# Side-chain swaps in a nanobody directed at a GFA family protein

## The sequences and the site

The target was a GFA family protein, or possibly one domain of it: MTEKSALTGGCLCGAVRYRCPEPPSPGALCHCTSCRRAAGAHAVAWFTVPDSTLVFTHGQPVIFKSSPPVERSFCARCGTQLTYRNQRWPGEVDITVGSLDEPARVAPTAHIWMQDAAAWDKPGDGLPRHPRSRLDPTA

The starting binder was a nanobody of 116 residues: QVQLQESGGGLVQAGGSLRLSCAASGNTISGYRTGWYRQAPGKEREFVAGILRSVTFYADSVKGRFTISRDNAKNTVYLQMNSLKPEDTAVYYCAAKLGVFEDEYWGQGTQVTVSS

Folding the sequences together gives this model.
């Protein structure tokens, strides 16, 4: 991982900071019920990197085990949602695009789990919209 | 969509080696998290090895004996299995997904049997 291409980010209050590489594939905006409730948001943009390449440069997030294989992390002080891990799929970690210092560097390319979106949530960005994963036909 | 086809399974003596292949079609696999899982009779399917970008990761039980690799030109992922033990006997599955909220793709599996 080169220092010039690294992404940096952190929580609102600065207590948790991180560094990671650019992701190997485009991210997505997830509208699933779990993401909406965990973040208190209509949707969450995520990207994925190898877990071993994510380095917390200041502080550590708090872990919430939302189900036996699933851990979500957030800043204990300000609540910013940071990561998602599923132990059935070890070695990867999802990171919120919204926690990046430069979120434009990781633009999502699709909306996923639109079947869970609030009825008023109608993206106008022209990106493909999938009822579930990216491989489902767009509506 | 991605379709995965495993090959290279078979019967091998303990201490031997075997190389599994997972050929992907329908889409390029280079952006996917790909890897291998295995399931012995009466047991739950367990993670063996995975690769994302250029980073590899392994279950503790196979670390140092198994090596995962990817050939992007052939759109294929490999599992080199050395120093095989009878407890490695299982059906081995290739798996891929683009992200944690995306659909999972699984091959049909290939049998590996390690005799003592």
């Amino acid at each position: 991982m080169t220092e010039k291409s690294a992404l940096t980010g952190g929580c609102l209050c600065g207590a948790v900071r991180y560094r990671c590489p650019e992701p190997p594939s485009p991210g997505a905006l997830c509208h699933c019920t779990s993401c909406r409730r965990a973040a208190g948001a209509h949707a969450v943009a995520w990207f994925t990197v190898p877990d071993s390449t994510l380095v917390f440069t200041h502080g550590q997030p708090v872990i919430f085990k939302s189900s036996p294989p699933v851990e979500r992390s957030f800043c204990a002080r300000c609540g910013t949602q940071l990561t998602y891990r599923n132990q059935r799929w070890p070695g990867e970690v999802d990171i919120t695009v919204g926690s990046l210092d430069e979120p434009a560097r990781v633009a999502p390319t699709a909306h996923i789990w639109m079947q869970d979106a609030a009825a008023w949530d109608k993206p106008g960005d022209g990106l493909p919209r999938h009822p579930r994963s990216r491989l489902d036909p767009t509506a | 969509q991605v379709q995965l086809q495993e090959s290279g399974g078979g019967l091998v003596q303990a201490g031997g080696s075997l190389r599994l292949s997972c050929a992907a079609s329908g889409n390029t696999i280079s952006g996917y998290r790909t890897g291998w899982y295995r399931q012995a009779p009466g047991k739950e399917r367990e993670f063996v090895a995975g690769i994302l970008r250029s980073v590899t990761f392994y279950a503790d039980s196979v670390k140092g004996r198994f090596t995962i690799s990817r050939d992007n030109a052939k759109n294929t992922v490999y599992l080199q299995m050395n120093s095989l033990k009878p407890e490695d006997t299982a059906v081995y599955y290739c798996a891929a997904k683009l992200g944690v909220f995306e659909d999972e793709y699984w091959g049909q599996g290939t049998q590996v049997t390690v005799s003592s």

The site spanned the target's strand residues Cys30, Trp46, Tyr84, Glu92 and Asp94 and its loop segments Pro24–Ser25, Arg88–Gly91 and Ser133–Pro137. The nanobody met this surface with all three complementarity-determining regions (CDRs) and part of its framework.

All structures and binding outcomes were predictions from a modeled interface, not measurements. Each round applied swaps to the template, the best design so far. Numbering is sequential along each chain, without an antibody scheme, and residues belong to the binder unless assigned to the target.

## Round 1: p.Arg33His + p.Lys97Gln

The pair p.Arg33His + p.Lys97Gln was predicted to weaken affinity greatly. Arg33 in CDR1 and Lys97 in CDR3 had each formed a salt bridge with target Glu92. His33 offered it a hydrogen bond instead, while Gln97 bonded to target Trp89. Removing positive charge around the carboxylate was a plausible cost, and the starting design remained the template.

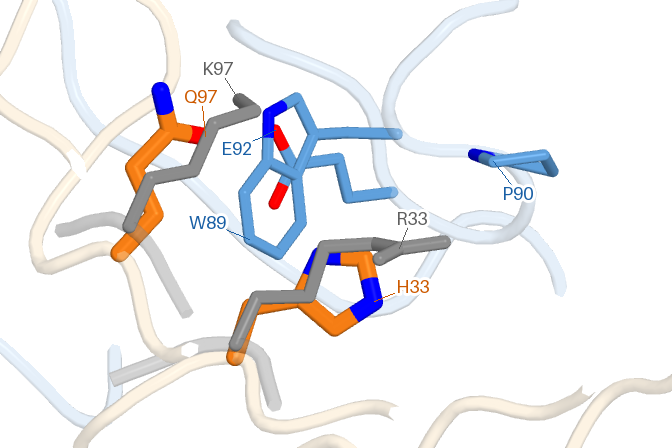
The swaps p.Arg33His + p.Lys97Gln are shown with target Trp89, Pro90 and Glu92, with old side chains gray, new ones orange and target residues blue. In every panel, a dashed line is a polar contact in that particular model; some don't hold up in repeat predictions, and the text doesn't count them.

## Round 2: p.Gly31Ser + p.Lys97Tyr

As modeled, p.Gly31Ser + p.Lys97Tyr was highly unfavorable for binding. Gly31 in CDR1 had only grazed target Pro24 and Ser25, and tyrosine could not reproduce the Lys97 salt bridge. The variant could not be placed reliably on the target, so its contacts were unknown.

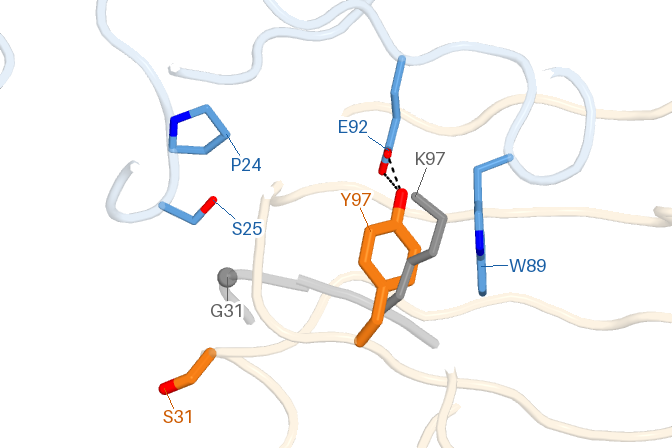
The swaps p.Gly31Ser + p.Lys97Tyr appear with target Pro24, Ser25, Trp89 and Glu92.

## Round 3: p.Leu52Gln + p.Val100Pro

Per the model, p.Leu52Gln + p.Val100Pro probably lowered affinity sharply. Leu52 in CDR2 had rested against target Pro24, Val49 and Pro50, of which the polar glutamine kept only Pro24. In CDR3, Pro100 left target Tyr84 for target Trp46 and Phe47. Lost hydrophobic packing or a constrained backbone could have been responsible.

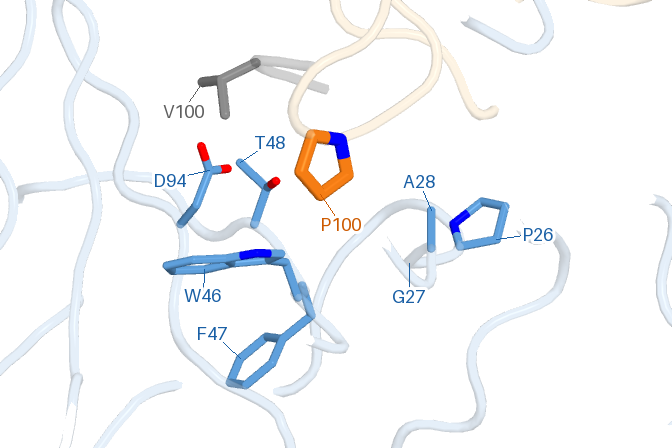
The swap p.Val100Pro appears with target Trp46, Phe47 and Asp94.

## Round 4: p.Leu98Val + p.Asp103Tyr

With p.Leu98Val + p.Asp103Tyr, the nanobody was expected to bind worse. Within CDR3, the shorter Val98 nearly lost contact with target Ser25. Tyr103 removed a like-charge approach to target Asp136 and lay against target Pro137, but any benefit was apparently outweighed.

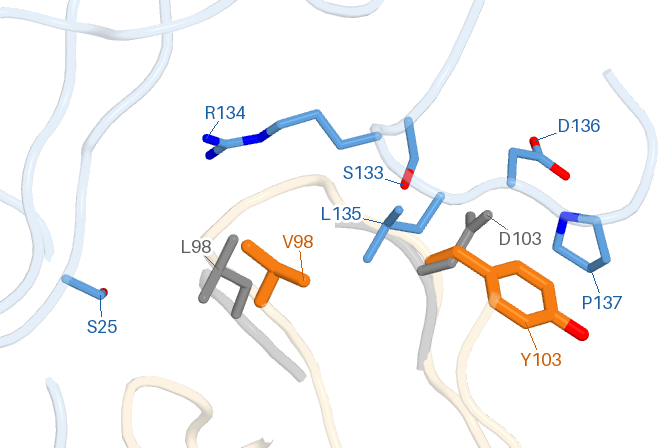
The swaps p.Leu98Val + p.Asp103Tyr appear with target Ser25, Ser133, Asp136 and Pro137.

## Round 5: p.Lys97Asn + p.Glu104Ser

The pair p.Lys97Asn + p.Glu104Ser greatly weakened predicted affinity. Both original CDR3 residues had pressed against target Trp89, with Glu104 also hydrogen-bonding to it. Their shorter replacements scarcely reached the indole, and the bridge from position 97 to target Glu92 disappeared.

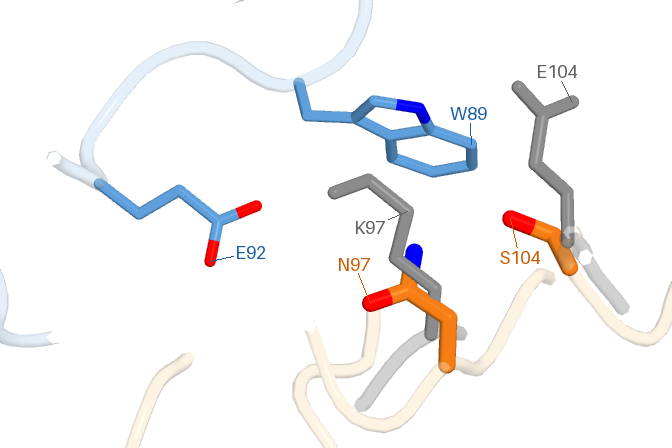
The swaps p.Lys97Asn + p.Glu104Ser appear with target Trp89 and Glu92.

## Round 6: p.Phe57Met + p.Leu98Phe

The combination p.Phe57Met + p.Leu98Phe was computed to be unfavorable for binding. Phe57 in CDR2 had covered target Pro90 and Gly91, whereas methionine met only the glycine, perhaps because a flat ring suits proline better. Phe98, despite its bulk, gave up the packing against target Ser25.

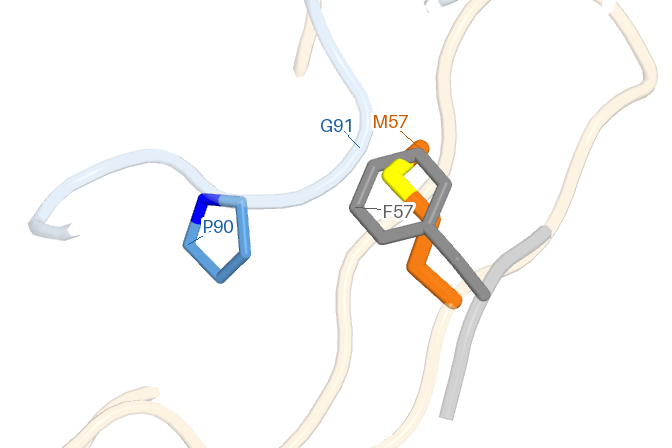
The swap p.Phe57Met appears with target Pro90 and Gly91.

## Round 7: p.Leu98Glu + p.Glu102Gln

Per the model, p.Leu98Glu + p.Glu102Gln probably left affinity about the same. Glu98 only brushed target Ser25. In CDR3, Gln102 still lay against target Arg134 but lost the salt bridge and hydrogen bond to it. The contacts did not explain why these losses were tolerated, and the template was unchanged.

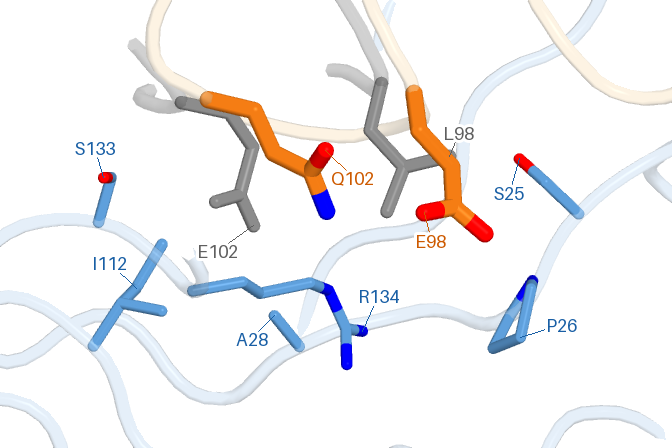
The swaps p.Leu98Glu + p.Glu102Gln appear with target Ser25, Ile112 and Arg134.

## Round 8: p.Arg53Gly + p.Val100Asn

With p.Arg53Gly + p.Val100Asn, the nanobody was expected to bind better. Asn100 preserved valine's packing against target Tyr84 and Asp94, added side-chain hydrogen bonds to target Glu92 and Asp94, and bonded to the latter through its backbone too. An amide probably suited this acidic patch better than a hydrocarbon. In CDR2, Gly53 surrendered arginine's bond to the backbone of target Glu22. The two effects were not separated, and both swaps entered the template.

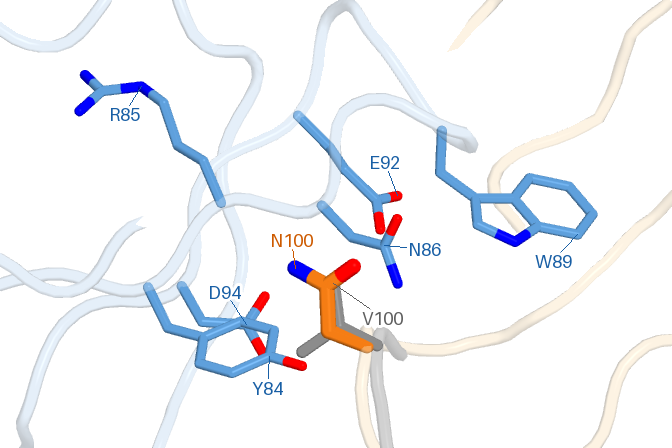
The swap p.Val100Asn appears with target Tyr84, Glu92 and Asp94.

## Round 9: p.Lys97Arg + p.Phe101Leu

The pair p.Lys97Arg + p.Phe101Leu was predicted to weaken affinity severely. Arg97 kept the positive charge but not the salt bridge to target Glu92, which also lost its bond from Asn100. Geometry therefore seemed to matter beyond charge. In CDR3, Leu101 met the same target residues as phenylalanine (Cys30, Cys35, Trp46 and Tyr84), though with a smaller side chain.

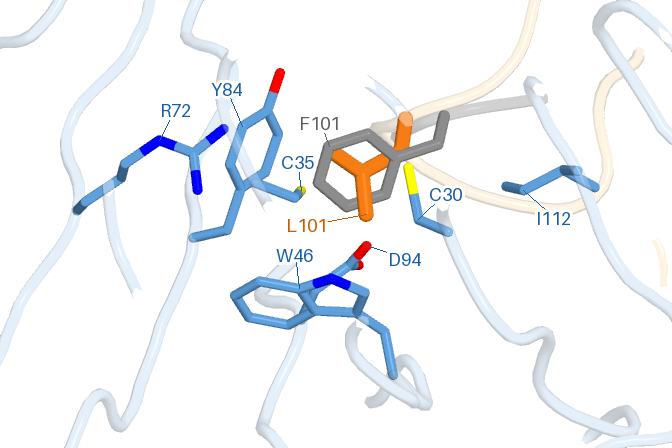
The swap p.Phe101Leu appears with target Cys30, Cys35, Trp46 and Tyr84.

## Round 10: p.Lys97His + p.Asp103Tyr

As modeled, p.Lys97His + p.Asp103Tyr was favorable for binding. His97 fitted against target Trp89 and Glu92, replacing the salt bridge with a hydrogen bond. Tyr103 lay on target Asp136 and Pro137 and bonded to target Ser133 through its backbone instead of its side chain. Neighboring Glu102 and Tyr105 gained bonds to the backbone of that target loop.

Tyrosine plausibly suited the acidic neighborhood better than aspartate, but it had also been part of the setback in round 4, so neither swap could be credited alone. Both entered the template.

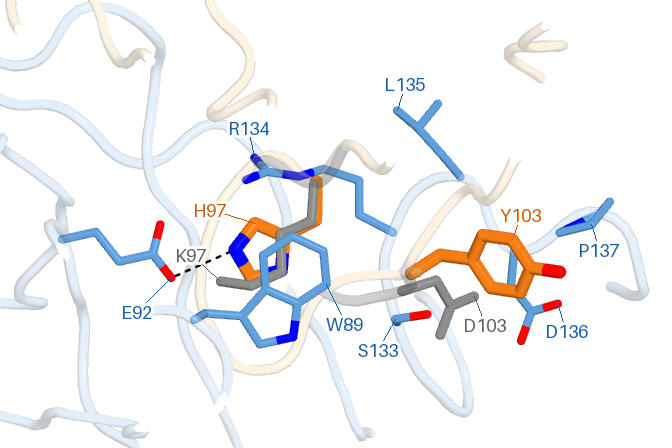
The swaps p.Lys97His + p.Asp103Tyr appear with target Trp89, Glu92, Ser133, Asp136 and Pro137.

## Round 11: p.Gly99Leu + p.Phe101Leu

Per the model, p.Gly99Leu + p.Phe101Leu probably lowered affinity steeply. Gly99 in CDR3 had skimmed target Thr48, Glu92 and Asp94, whereas Leu99 met target Ala28. Leu101 largely withdrew from its hydrophobic pocket. It had stayed seated in round 9, which suggested that bulk at position 99 displaced the loop.

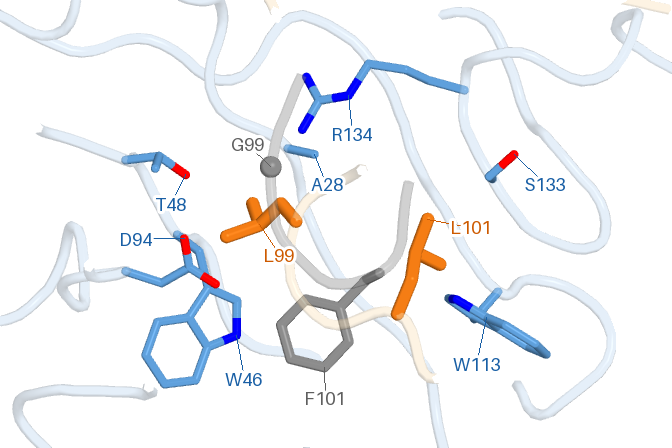
The swaps p.Gly99Leu + p.Phe101Leu appear with target Ala28, Trp46, Asp94 and Trp113.

## Round 12: p.Thr28Ser + p.Phe101Leu

With p.Thr28Ser + p.Phe101Leu, the nanobody was expected to bind worse. Position 28 in CDR1 made no lasting contact before or after, leaving Leu101 the likelier cause. It retained phenylalanine's partners and the backbone bond to target Trp113, so the contacts alone did not explain the decline. An aromatic ring may have filled the pocket more completely.

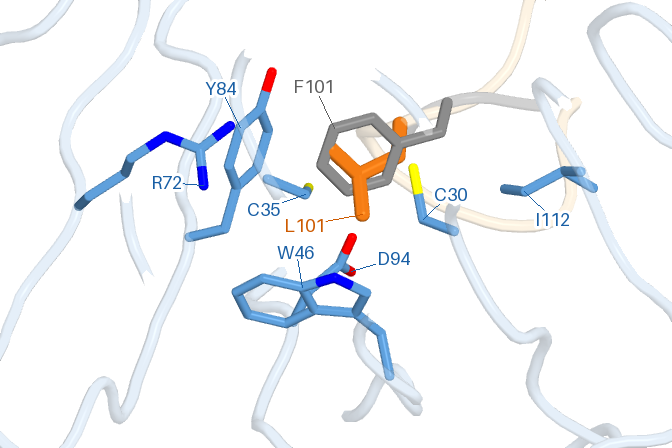
The swap p.Phe101Leu is drawn among target Cys30, Cys35, Trp46 and Tyr84.

## Round 13: p.Gly99Leu + p.Glu104Ala

The pair p.Gly99Leu + p.Glu104Ala greatly weakened predicted affinity. Leu99 pressed against target Gly27, Ala28 and Trp46, and the nanobody shifted on the target, again suggesting too little room for a large side chain. Ala104 also forfeited glutamate's hydrogen bond to target Trp89.

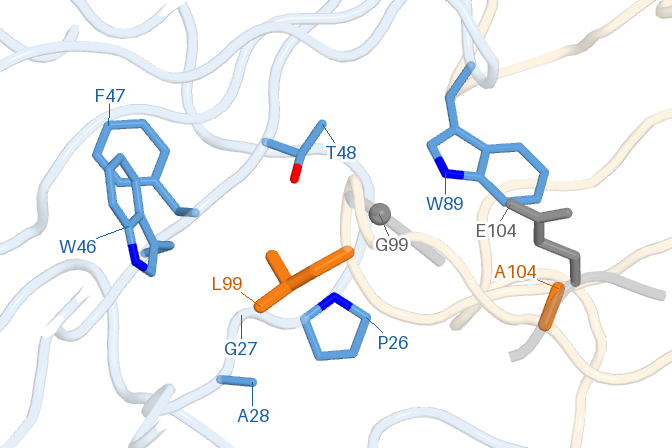
The swaps p.Gly99Leu + p.Glu104Ala appear with target Gly27, Ala28, Trp46 and Trp89.

## Round 14: p.His97Gly + p.Tyr103Val

The combination p.His97Gly + p.Tyr103Val was computed to be strongly unfavorable for binding. Without a side chain, position 97 hardly reached target Trp89 and released target Glu92, as did the hydrogen bond from Asn100. Val103 kept the backbone bond to target Ser133 but no longer covered target Pro137.

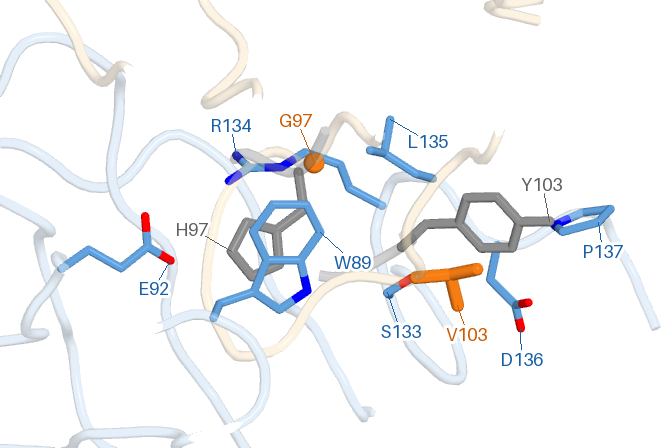
The swaps p.His97Gly + p.Tyr103Val appear with target Trp89, Glu92, Ser133 and Pro137.

## Round 15: p.Arg33Lys + p.Tyr103Lys

Per the model, p.Arg33Lys + p.Tyr103Lys probably lowered affinity. Lys33 preserved the salt bridge to target Glu92, whereas Lys103 lost tyrosine's packing against target Asp136 and Pro137. That loss may have contributed, as may the disappearance of the Asn100 backbone bond to target Asp94.

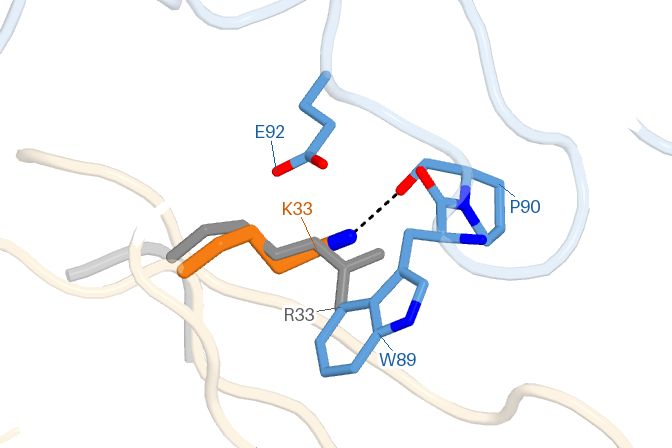
The swap p.Arg33Lys appears with target Trp89, Pro90 and Glu92.

## Round 16: p.Gly53His + p.Glu102Gly

With p.Gly53His + p.Glu102Gly, the nanobody was expected to bind worse. His53 gained contacts with target Pro23, Ser25 and Pro50, but Gly102 all but let go of target Arg134, and Phe101 lost its backbone bond to target Trp113. Since round 7 had tolerated an uncharged residue at 102, the missing salt bridge was probably not the whole explanation.

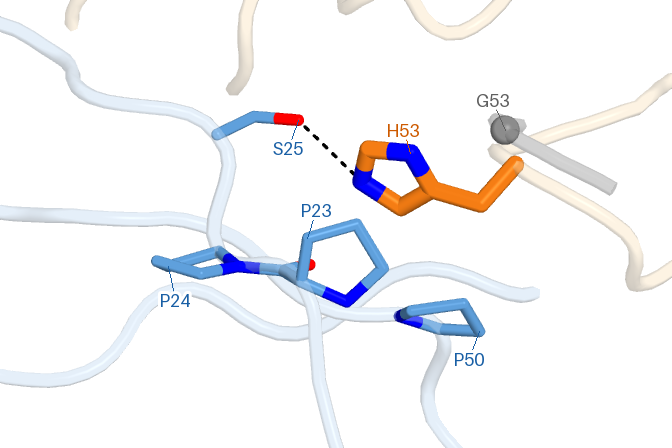
The swap p.Gly53His appears with target Pro23, Pro24, Ser25 and Pro50.

## Round 17: p.Phe57Tyr + p.Gly99Tyr

The pair p.Phe57Tyr + p.Gly99Tyr was predicted to weaken affinity greatly. Tyr57 kept the ring's packing and added a hydrogen bond to target Glu92. Tyr99, however, lay against target Ala110 in a shifted complex, where Gly31 and Arg33 lost their bonds to target Ser25 and Pro90, respectively. Crowding at position 99 was again the likely cause.

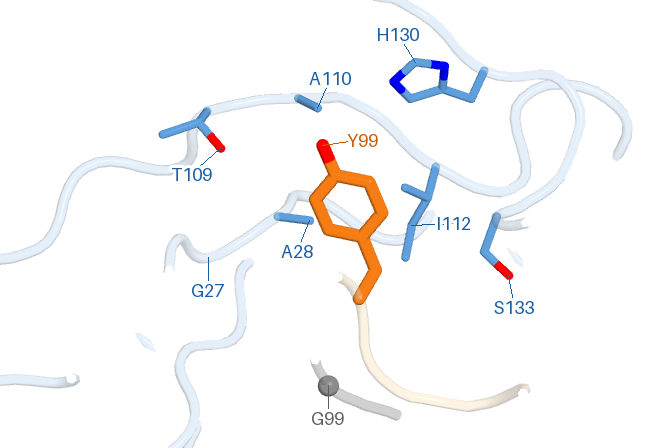
The swap p.Gly99Tyr appears with target Gly27, Ala28, Ala110 and Ile112.

## The resulting design

The best design was the template from round 10, carrying p.Arg53Gly + p.Lys97His + p.Val100Asn + p.Asp103Tyr. It was predicted to bind better than the starting nanobody, and its interface was modeled with confidence.

Its sequence was: QVQLQESGGGLVQAGGSLRLSCAASGNTISGYRTGWYRQAPGKEREFVAGILGSVTFYADSVKGRFTISRDNAKNTVYLQMNSLKPEDTAVYYCAAHLGNFEYEYWGQGTQVTVSS

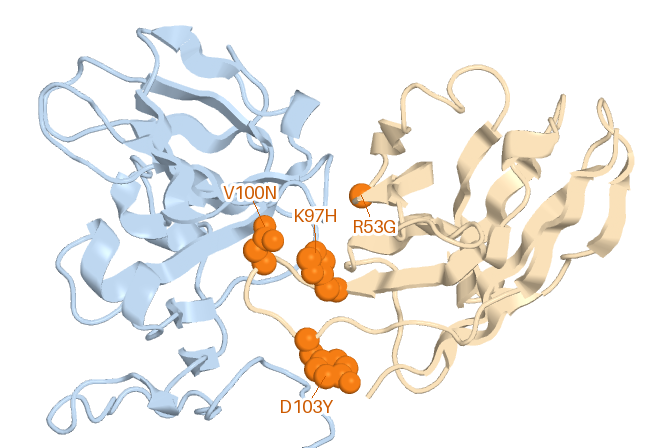
The whole final complex is shown with the target pale blue, the binder pale orange and the side chains that differ from the start as orange spheres.

## What the target wanted from a binder

The predictions favored an interface carried mainly by CDR3, although paired swaps left individual preferences as inferences. Position 97 did best with a side chain that reached both target Trp89 and Glu92, as histidine and lysine did. It was supported by Arg33 at the carboxylate and Glu104 at the indole. Along the same loop, the favored arrangement had glycine at 99, a hydrogen-bonding asparagine at 100, phenylalanine at 101 in the hydrophobic pocket and, together with His97, tyrosine at 103. In CDR2, hydrophobic Leu52 and aromatic Phe57 covered target prolines.

The predictions argued against bulky residues at 99, leucine at 101, shortened side chains at 104, and any residue at 97 that lost target Glu92, even a positively charged one.